The target is DhaM, the phosphoryl donor subunit of PEP-dependent dihydroxyacetone kinase 2 from Listeria innocua serovar 6a: MISIVLVSHSQKITEGLQEMIVEMVGDTVHIISSGGTGDGRLGTNALMIADNIATCTNSEHIYIFCDIGSAILSAETALELLDTELLEKTTIIDAPLVEGAFTAAVQSLVNPSKEAILQELTNVH

The starting binder is an antibody Fv: VH: QVQLVQSGAEVKKPGSSVKVSCKASGYTFTDGFISWVRQAPGQGLEYLGIIEPDSGNANYNEKFKGRVTITADKSTSTAYMELSSLRSEDTAVYYCARLNVKDEYSGRPRDVWGQGTMVTVSS VL: DVVMTQSPLSLPVTLGQPASISCRSSQSVVDSSRHTDVYWFQQRPGQSPRRLIYKVSNRDSGVPDRFSGSGSGTDFTLKISRVEAEDVGVYYCMQRRLAHFTFGQGTKLEIK

In silico complex, binder last:
């Protein structure tokens, strides 16, 4: 089982994307909405992102998708809080948030291996 | 290079509040966390809380929840710790520190500590 | 809540001899679905603390290789292979669980 963590300045964007992906793949992939500040404001929250990653204890790998540069910086900051085991199985993906997250989720239905998912992500623009 | 410079020593009466500043320089202030730690005379280190300056979100040691407020001002690259309802046992040196390092998996800078701010609470 | 217990609290050492400081987390293996990362700090007299070891066993930049960290589960150790005069001070372990940091009581290292 893999986890996909969605990061954006907008909680509504990541919640909407989560709903769309879950409708496609069901509960076979753990999809986590991590946009916004956690209190309804626009922005990011590295403490919240780290907390959400820490809920992925049963995942073989954790893939983080971000929409823009400041969201990427927040995700990178969140990695500073992870213990070694979580950090080693967490990757921030350089791919568009919507297309990348869908591609990873769908590919995991076919072959959930990290190699297969990363290979399929090379096809996303 | 990377520095954290704290405000000067303060003498306070019981029941009042203190606000200690911590000015960062030599790095991008929003790139990481600022932690607050205190040390009573002759005692060990005690963690107060942490802030992520970009979001302004903070977490606190439960012992101090309700009395401590940690904030950050991005425009001045300055973090603040405010402790209210001061008691004599709050007499301590208060440090700000950058304890978490960005790994780049990336290069690992050293921890950086402020010089400490002595807060004396006496009647 | 996690408690970090250091042993010993006072450590007189002869120059050139090894020193060892233990730190034990109150977290049990029953709660250990998560790896425990432990950090070690040195505070020389009159100075701010400085980190020696991050994530159990990794030395910070500029820390002499006579310092080493080890441990797993709930038990962690800082070792100094050959104590030097400049090593006088207080040593703290710290456990981090996400944004929650807990220091041990400290171990005062002195030259006897």
């Amino acid at each position: 089982m893999i986890s996909i963590v969605l990061v954006s300045h907008s909680q509504k964007i990541t919640e909407g994307l989560q709903e769309m992906i879950v409708e496609m793949v069901g509960d076979t992939v753990h999809i986590i909405s991590s946009g916004g500040t956690g209190d309804g404001r626009l922005g990011t929250n590295a403490l919240m992102i780290a907390d959400n990653i820490a809920t992925c204890t049963n995942s073989e790998h954790i893939y983080i998708f971000c929409d823009i540069g400041s969201a990427i910086l927040s995700a990178e900051t969140a990695l500073e809080l992870l213990d070694t085991e979580l950090l080693e199985k967490t990757t921030i993906i350089d791919a568009p948030l919507v297309e990348g997250a869908f591609t990873a989720a769908v590919q995991s239905l076919v072959n959930p291996s990290k190699e297969a998912i990363l290979q399929e992500l090379t096809n996303v623009h | 290079q990377v520095q954290l410079v704290q405000s000067g020593a303060e003498v306070k009466k019981p029941g009042s509040s203190v606000k200690v500043s911590c000015k960062a320089s030599g790095y991008t202030f929003t790139d990481g966390f600022i932690s607050w730690v205190r040390q009573a005379p002759g005692q060990g280190l005690e963690y107060l809380g942490i802030i992520e300056p970009d979001s302004g979100n903070a977490n606190y040691n439960e012992k101090f929840k309700g009395r401590v407020t940690i904030t950050a001002d991005k425009s001045t690259s300055t973090a603040y710790m405010e402790l209210s309802s001061l008691r004599s046992e709050d007499t301590a040196v208060y440090y700000c520190a950058r304890l978490n390092v960005k790994d780049e998996y990336s290069g690992r800078p050293r921890d950086v500590w402020g010089q400490g701010t002595m807060v004396t609470v006496s009647s | 809540d996690v408690v970090m217990t250091q042993s010993p609290l006072s450590l007189p050492v002869t120059l050139g001899q090894p020193a060892s400081i233990s730190c034990r987390s109150s977290q049990s293996v029953v709660d250990s679905s998560r790896h425990t990362d432990v950090y070690w700090f040195q505070q020389r007299p009159g100075q701010s603390p400085r980190r020696l070891i991050y994530k159990v066993s990794n030395r910070d930049s500029g820390v002499p290789d006579r310092f080493s960290g080890s441990g797993s589960g709930t038990d962690f150790t800082l070792k100094i292979s050959r104590v030097e005069a400049e090593d006088v001070g207080v040593y703290y372990c710290m456990q981090r669980r996400l944004a929650h940091f807990t220091f041990g009581q400290g171990t005062k290292l002195e030259i006897k």

The site spans the target helices bearing A46, L47, A54, T77 and L81, together with neighbouring loops, and has an acidic edge at E80 and D83. Binder residues are marked HC (heavy chain) or LC (light chain) and numbered sequentially along each chain; unmarked residues are the target's. All structures and outcomes here are computed, not measured. Each variant is made from the incumbent, the best design so far.

Does HC A58I/LC D37Q weaken or strengthen the predicted association with the target?

Result: It weakens it greatly. LC D37 originally rests against D83 and hydrogen-bonds to the side chain and backbone of T84, while HC A58 grazes L47. The variant cannot be placed reliably, so disruption at T84 is only a possible cause.

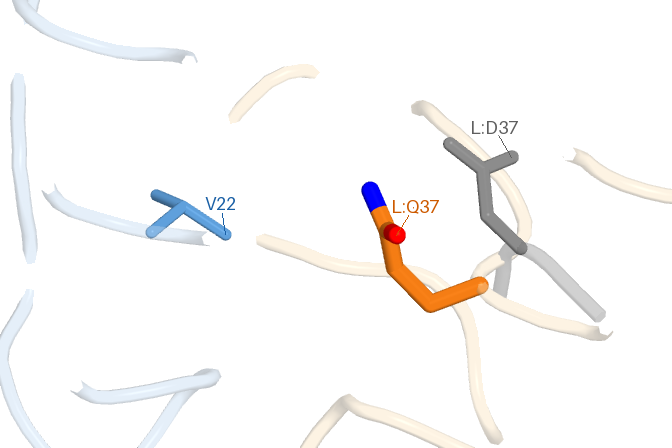
LC D37Q near V22, with the old binder overlaid on the new pose, the old side chain gray, the new one orange and target residues blue. These views use one predicted model apiece and draw its polar contacts as dashes; the description keeps to bonds found in a majority of the models.

If we make HC F33Y/N57T, do we lose affinity?

Result: Yes, predicted affinity falls sharply, and no dependable pose emerges. HC F33 lies against A46, L47, T77 and L81, a largely nonpolar patch that may disfavor a hydroxyl. However, HC N57, which contacts N45 and hydrogen-bonds to the T37 backbone, changes too.

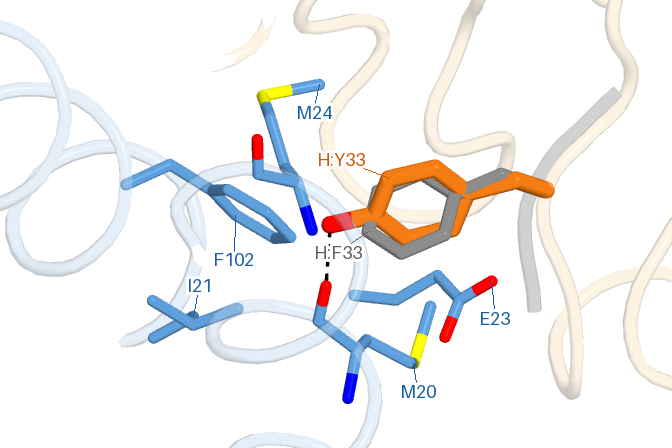
HC F33Y in overlay, with M20, I21, E23, M24 and F102.

How does HC V101I change binding?

Result: It leaves predicted binding about as is. Neither side chain touches the target steadily. Elsewhere, gains including a salt bridge from HC R98 to E80 accompany loss of the hydrogen bond to T37. The incumbent stays.

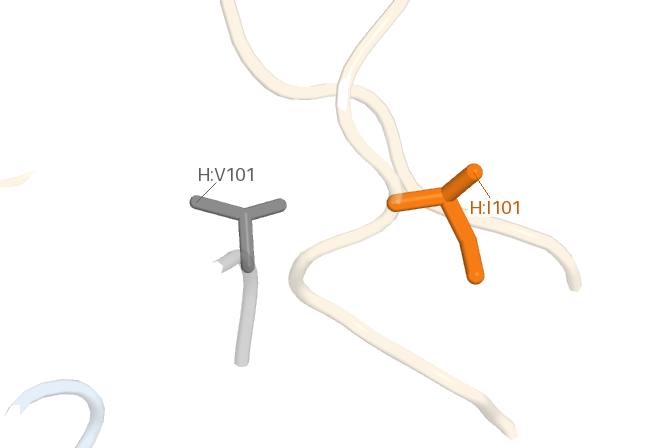
HC V101I in overlay, with no target residue close enough to draw.

Does HC N57G weaken or strengthen the modelled association?

Result: It does neither, and is not kept. Glycine gives up the T37 hydrogen bond and only brushes N45 and L47. HC V101 gains a backbone hydrogen bond to E80, while LC D37 loses its bonds to T84. The asparagine appears dispensable.

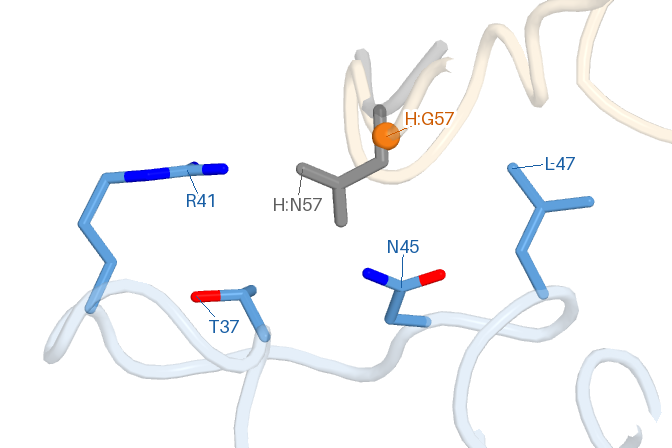
HC N57G with T37, R41, N45 and L47.

Does making HC V101D/LC D37I cost affinity?

Result: Yes, predicted affinity drops steeply, leaving no trustworthy pose. Isoleucine cannot reproduce the side-chain hydrogen bonds of LC D37 to T84. HC V101 has no steady contact to lose, but an added negative charge may suit this acidic site poorly.

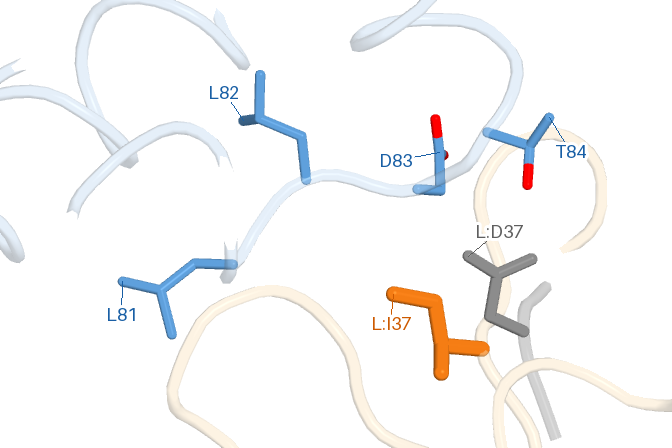
LC D37I with L81, L82, D83 and T84.

What does HC N57T alone do to binding?

Result: It severely erodes predicted binding, and the placement becomes uncertain. Since glycine is tolerated, losing the bond to T37 seems an insufficient explanation. Threonine branches next to the backbone, which may crowd the site or distort this loop.

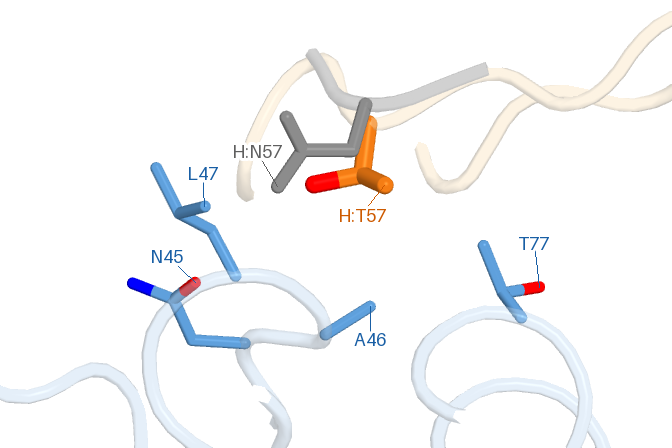
HC N57T in overlay, with N45, A46, L47 and T77.

Is the predicted association weaker or stronger with LC H35G/D37E?

Result: Far weaker, with no reliable pose. LC H35 only skims D83 and E85 in the incumbent. Glutamate keeps the charge of LC D37 but may overreach T84, although the two substitutions cannot be separated here.

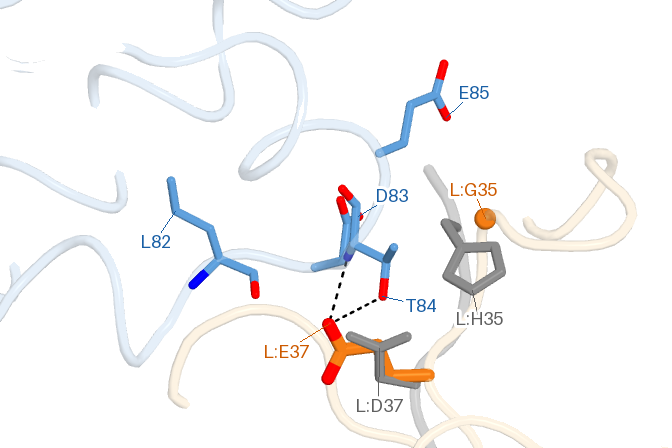
LC H35G/D37E with L82, D83, T84 and E85.

If we make HC F33I/LC L98E, do we lose affinity?

Result: Yes, computed affinity falls a long way, and the pose is unresolved. Isoleucine removes the aromatic ring from the L47 and L81 patch, while glutamate puts charge where LC L98 meets A54. Either could spoil nonpolar packing.

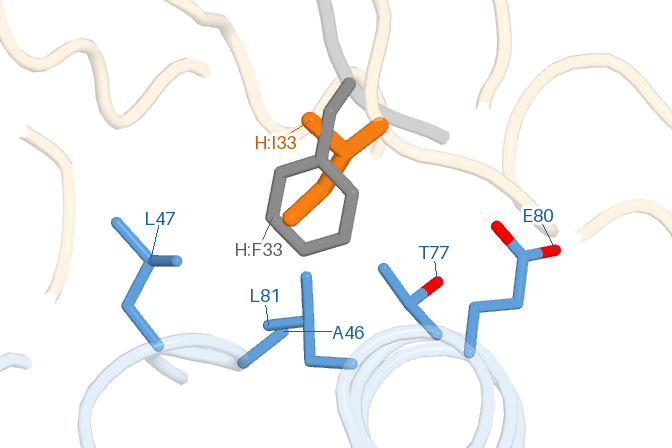
HC F33I with A46, L47, T77, E80 and L81.

How does HC E52D/LC H35N affect binding?

Result: It erodes predicted binding heavily. HC E52 sits against A46, which a shorter aspartate might not reach, and LC H35 lightly touches D83 and E85. Without a credible new pose, the cause stays open.

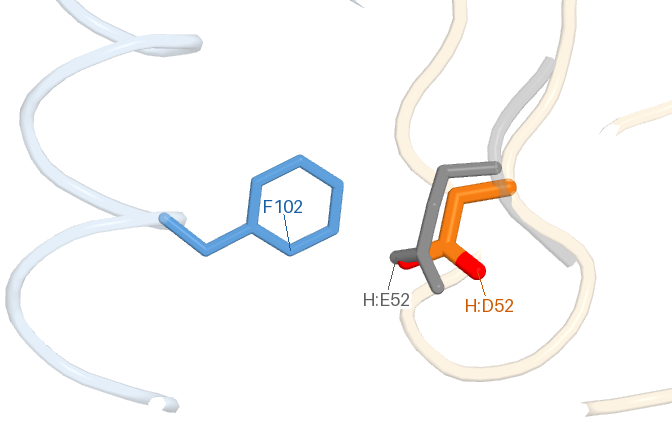
HC E52D in overlay, with F102.

Does HC E52V/N59W weaken or strengthen the modelled association?

Result: It weakens it greatly, and no clear placement results. Valine shortens the side chain contacting A46, while tryptophan adds bulk where HC N59 just reaches L47. Lost reach and crowding are both plausible.

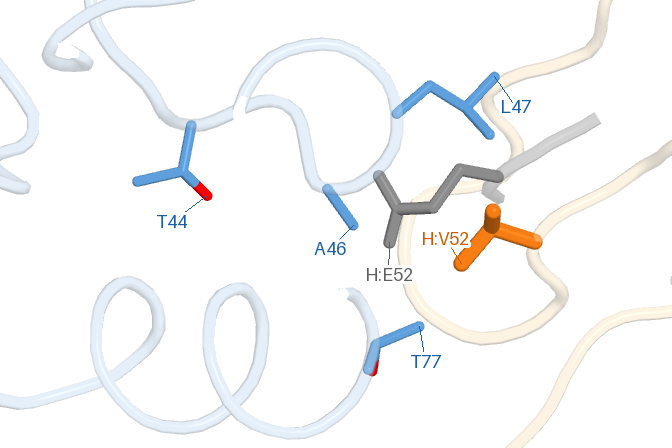
HC E52V with T44, A46, L47 and T77.

Do we lose affinity with LC D37Y?

Result: Yes, predicted affinity falls sharply, with no dependable pose. This substitution stands alone, suggesting that the spot beside D83 and T84 suits a compact hydrogen-bond acceptor much better than a bulky ring.

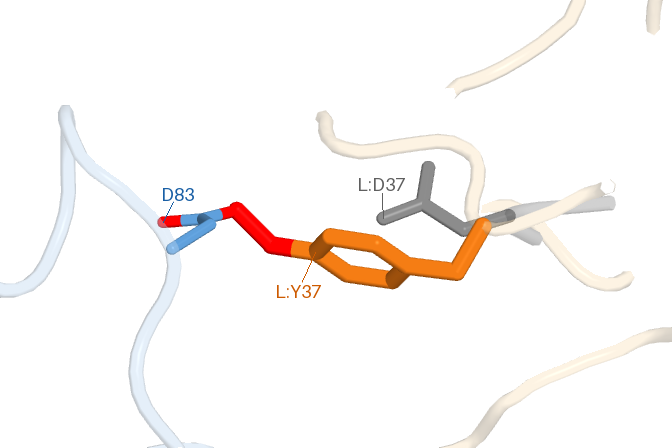
LC D37Y in overlay, with D83.

How does HC D54N change binding?

Result: It boosts predicted binding and becomes the incumbent. Aspartate grazes T44; asparagine grazes both T44 and S74. A neutral amide may be easier to bury beside these hydroxyls, but such light contacts do not fully explain the gain, especially as HC F33 loses its packing against A46 and HC N57 its bond to T37.

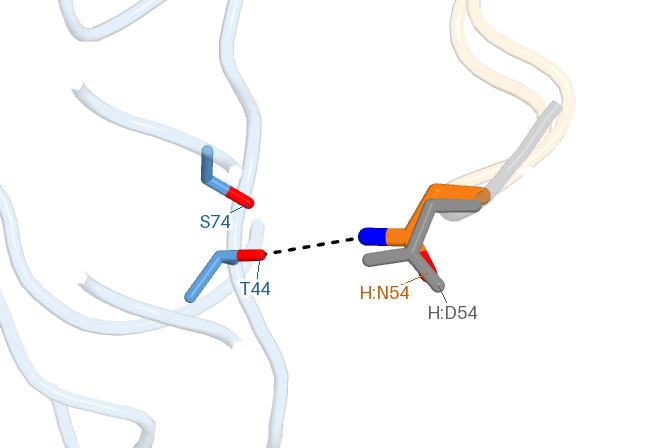
HC D54N with T44 and S74.

Does LC D37Q/L98G weaken or strengthen the predicted association?

Result: It weakens it drastically, leaving the pose uncertain. Glycine removes the leucine side chain now covering A50 and A54, and glutamine changes both length and charge beside T84. Both may contribute.

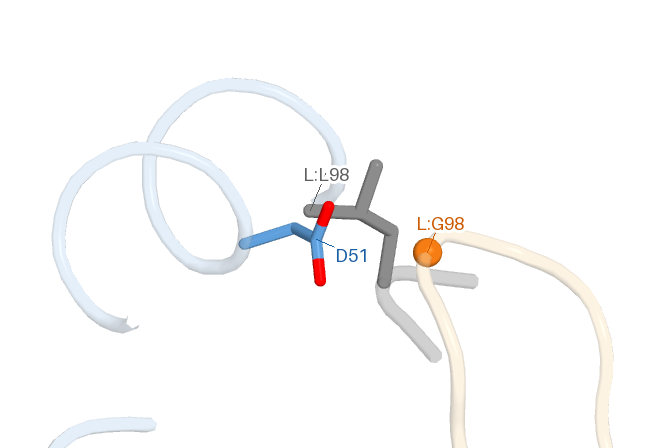
LC L98G in overlay, with D51.

If we make LC R34G, do we lose affinity?

Result: Yes, predicted affinity falls. Arginine brushes D83 and E85, whereas glycine just reaches T57. LC L98 loses its packing against A50, despite gains elsewhere such as a salt bridge from HC R98 to E80. Lost positive charge or a looser loop may be responsible.

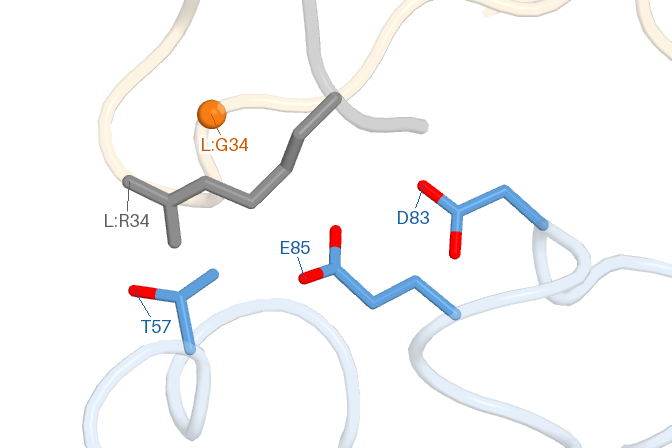
LC R34G with T57, D83 and E85.

What does HC E52V/LC R96W do to binding?

Result: It severely erodes predicted binding, with no reliable placement. In the incumbent, HC E52 hydrogen-bonds to the backbone of A46, and LC R96 to that of L81 and L82. Valine cannot make such a bond, and tryptophan is unlikely to match arginine's several donors.

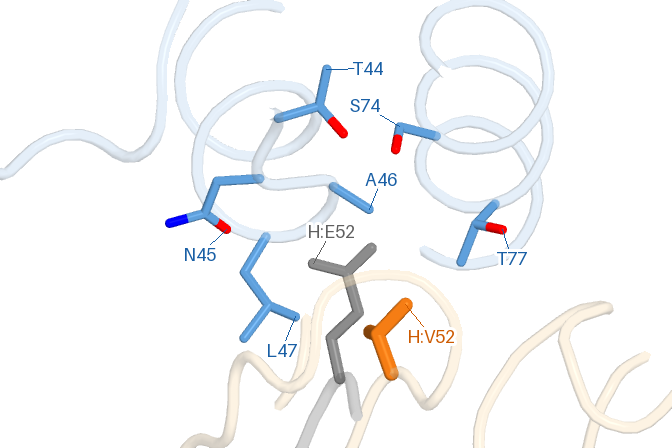
HC E52V with T44, N45, A46, L47, S74 and T77.

Does LC R34K/T36V weaken or strengthen the modelled association?

Result: It strengthens it, and both substitutions join the incumbent. Lysine keeps the positive charge but has no steady contact, giving up arginine's light touch on D83 and E85. Valine skims D83 much as threonine does. These contacts do not explain the gain; an effect on loop shape is possible.

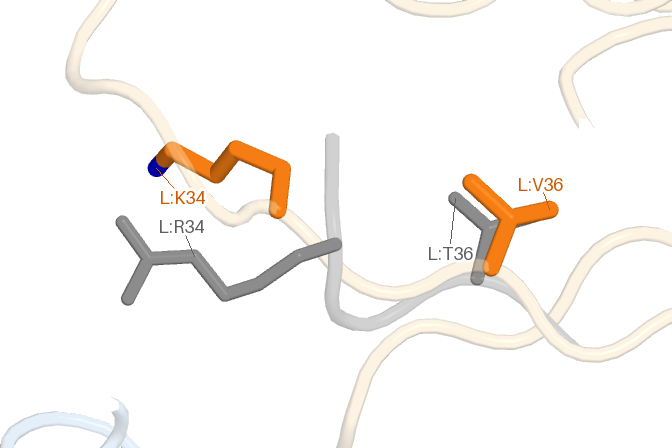
LC R34K/T36V in overlay, with no target residue close enough to draw.

If we make HC N57A/LC H35G, do we lose affinity?

Result: No, predicted affinity rises slightly, and both are kept. Alanine trades packing against N45 and a hydrogen bond to the T44 backbone for glancing contact with N45 and L47. Glycine gives up the histidine's current packing against D83 and E85 and its bond to E85. HC N54 gains a hydrogen bond to T44, which may help offset these losses.

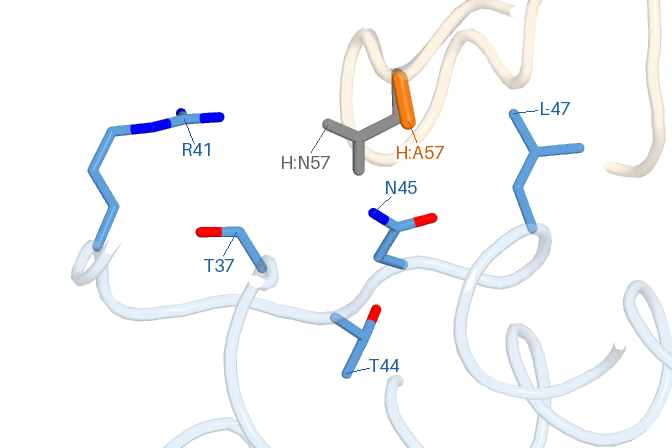
HC N57A with T37, R41, T44, N45 and L47.

The best design overall carries HC D54N/N57A and LC R34K/H35G/T36V: VH: QVQLVQSGAEVKKPGSSVKVSCKASGYTFTDGFISWVRQAPGQGLEYLGIIEPNSGAANYNEKFKGRVTITADKSTSTAYMELSSLRSEDTAVYYCARLNVKDEYSGRPRDVWGQGTMVTVSS VL: DVVMTQSPLSLPVTLGQPASISCRSSQSVVDSSKGVDVYWFQQRPGQSPRRLIYKVSNRDSGVPDRFSGSGSGTDFTLKISRVEAEDVGVYYCMQRRLAHFTFGQGTKLEIK

It is predicted to bind far better than the start, with moderate confidence in the modelled interface.

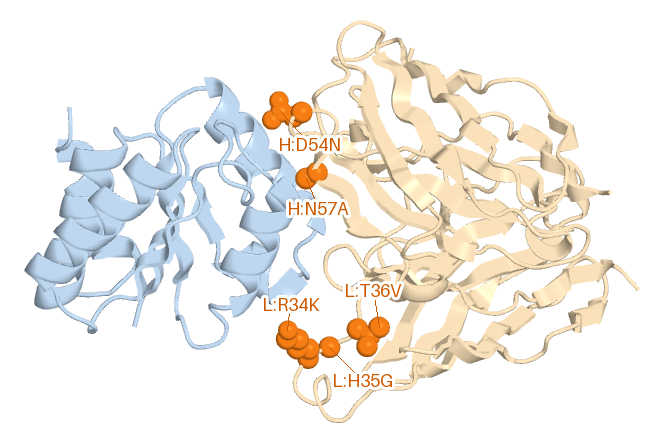
The final complex, with the target pale blue, the binder pale orange and side chains that differ from the start as orange spheres.

What does this target want from a binder?

The predictions favor nonpolar cover for the helices, with aromatic HC F33 on L47, T77 and L81, and aliphatic LC L98 on A50 and A54. Long polar side chains reach the target's backbone: HC E52 at A46, LC K55 at L82, and LC R96 at L81 and L82. These roles rest mainly on modelled contacts, since none of these positions is changed alone. Single substitutions support a compact aspartate at LC 37 beside D83 and a neutral amide at HC 54, which ends up hydrogen-bonded to T44 and S74.

At the rim, HC 57 tolerates small residues, and LC 34 appears to prefer a long, positive side chain. The predictions argue against threonine at HC 57, glycine at LC 34 and a bulky ring at LC 37, and every variant that replaces HC F33, HC E52, LC D37, LC R96 or LC L98 fares far worse.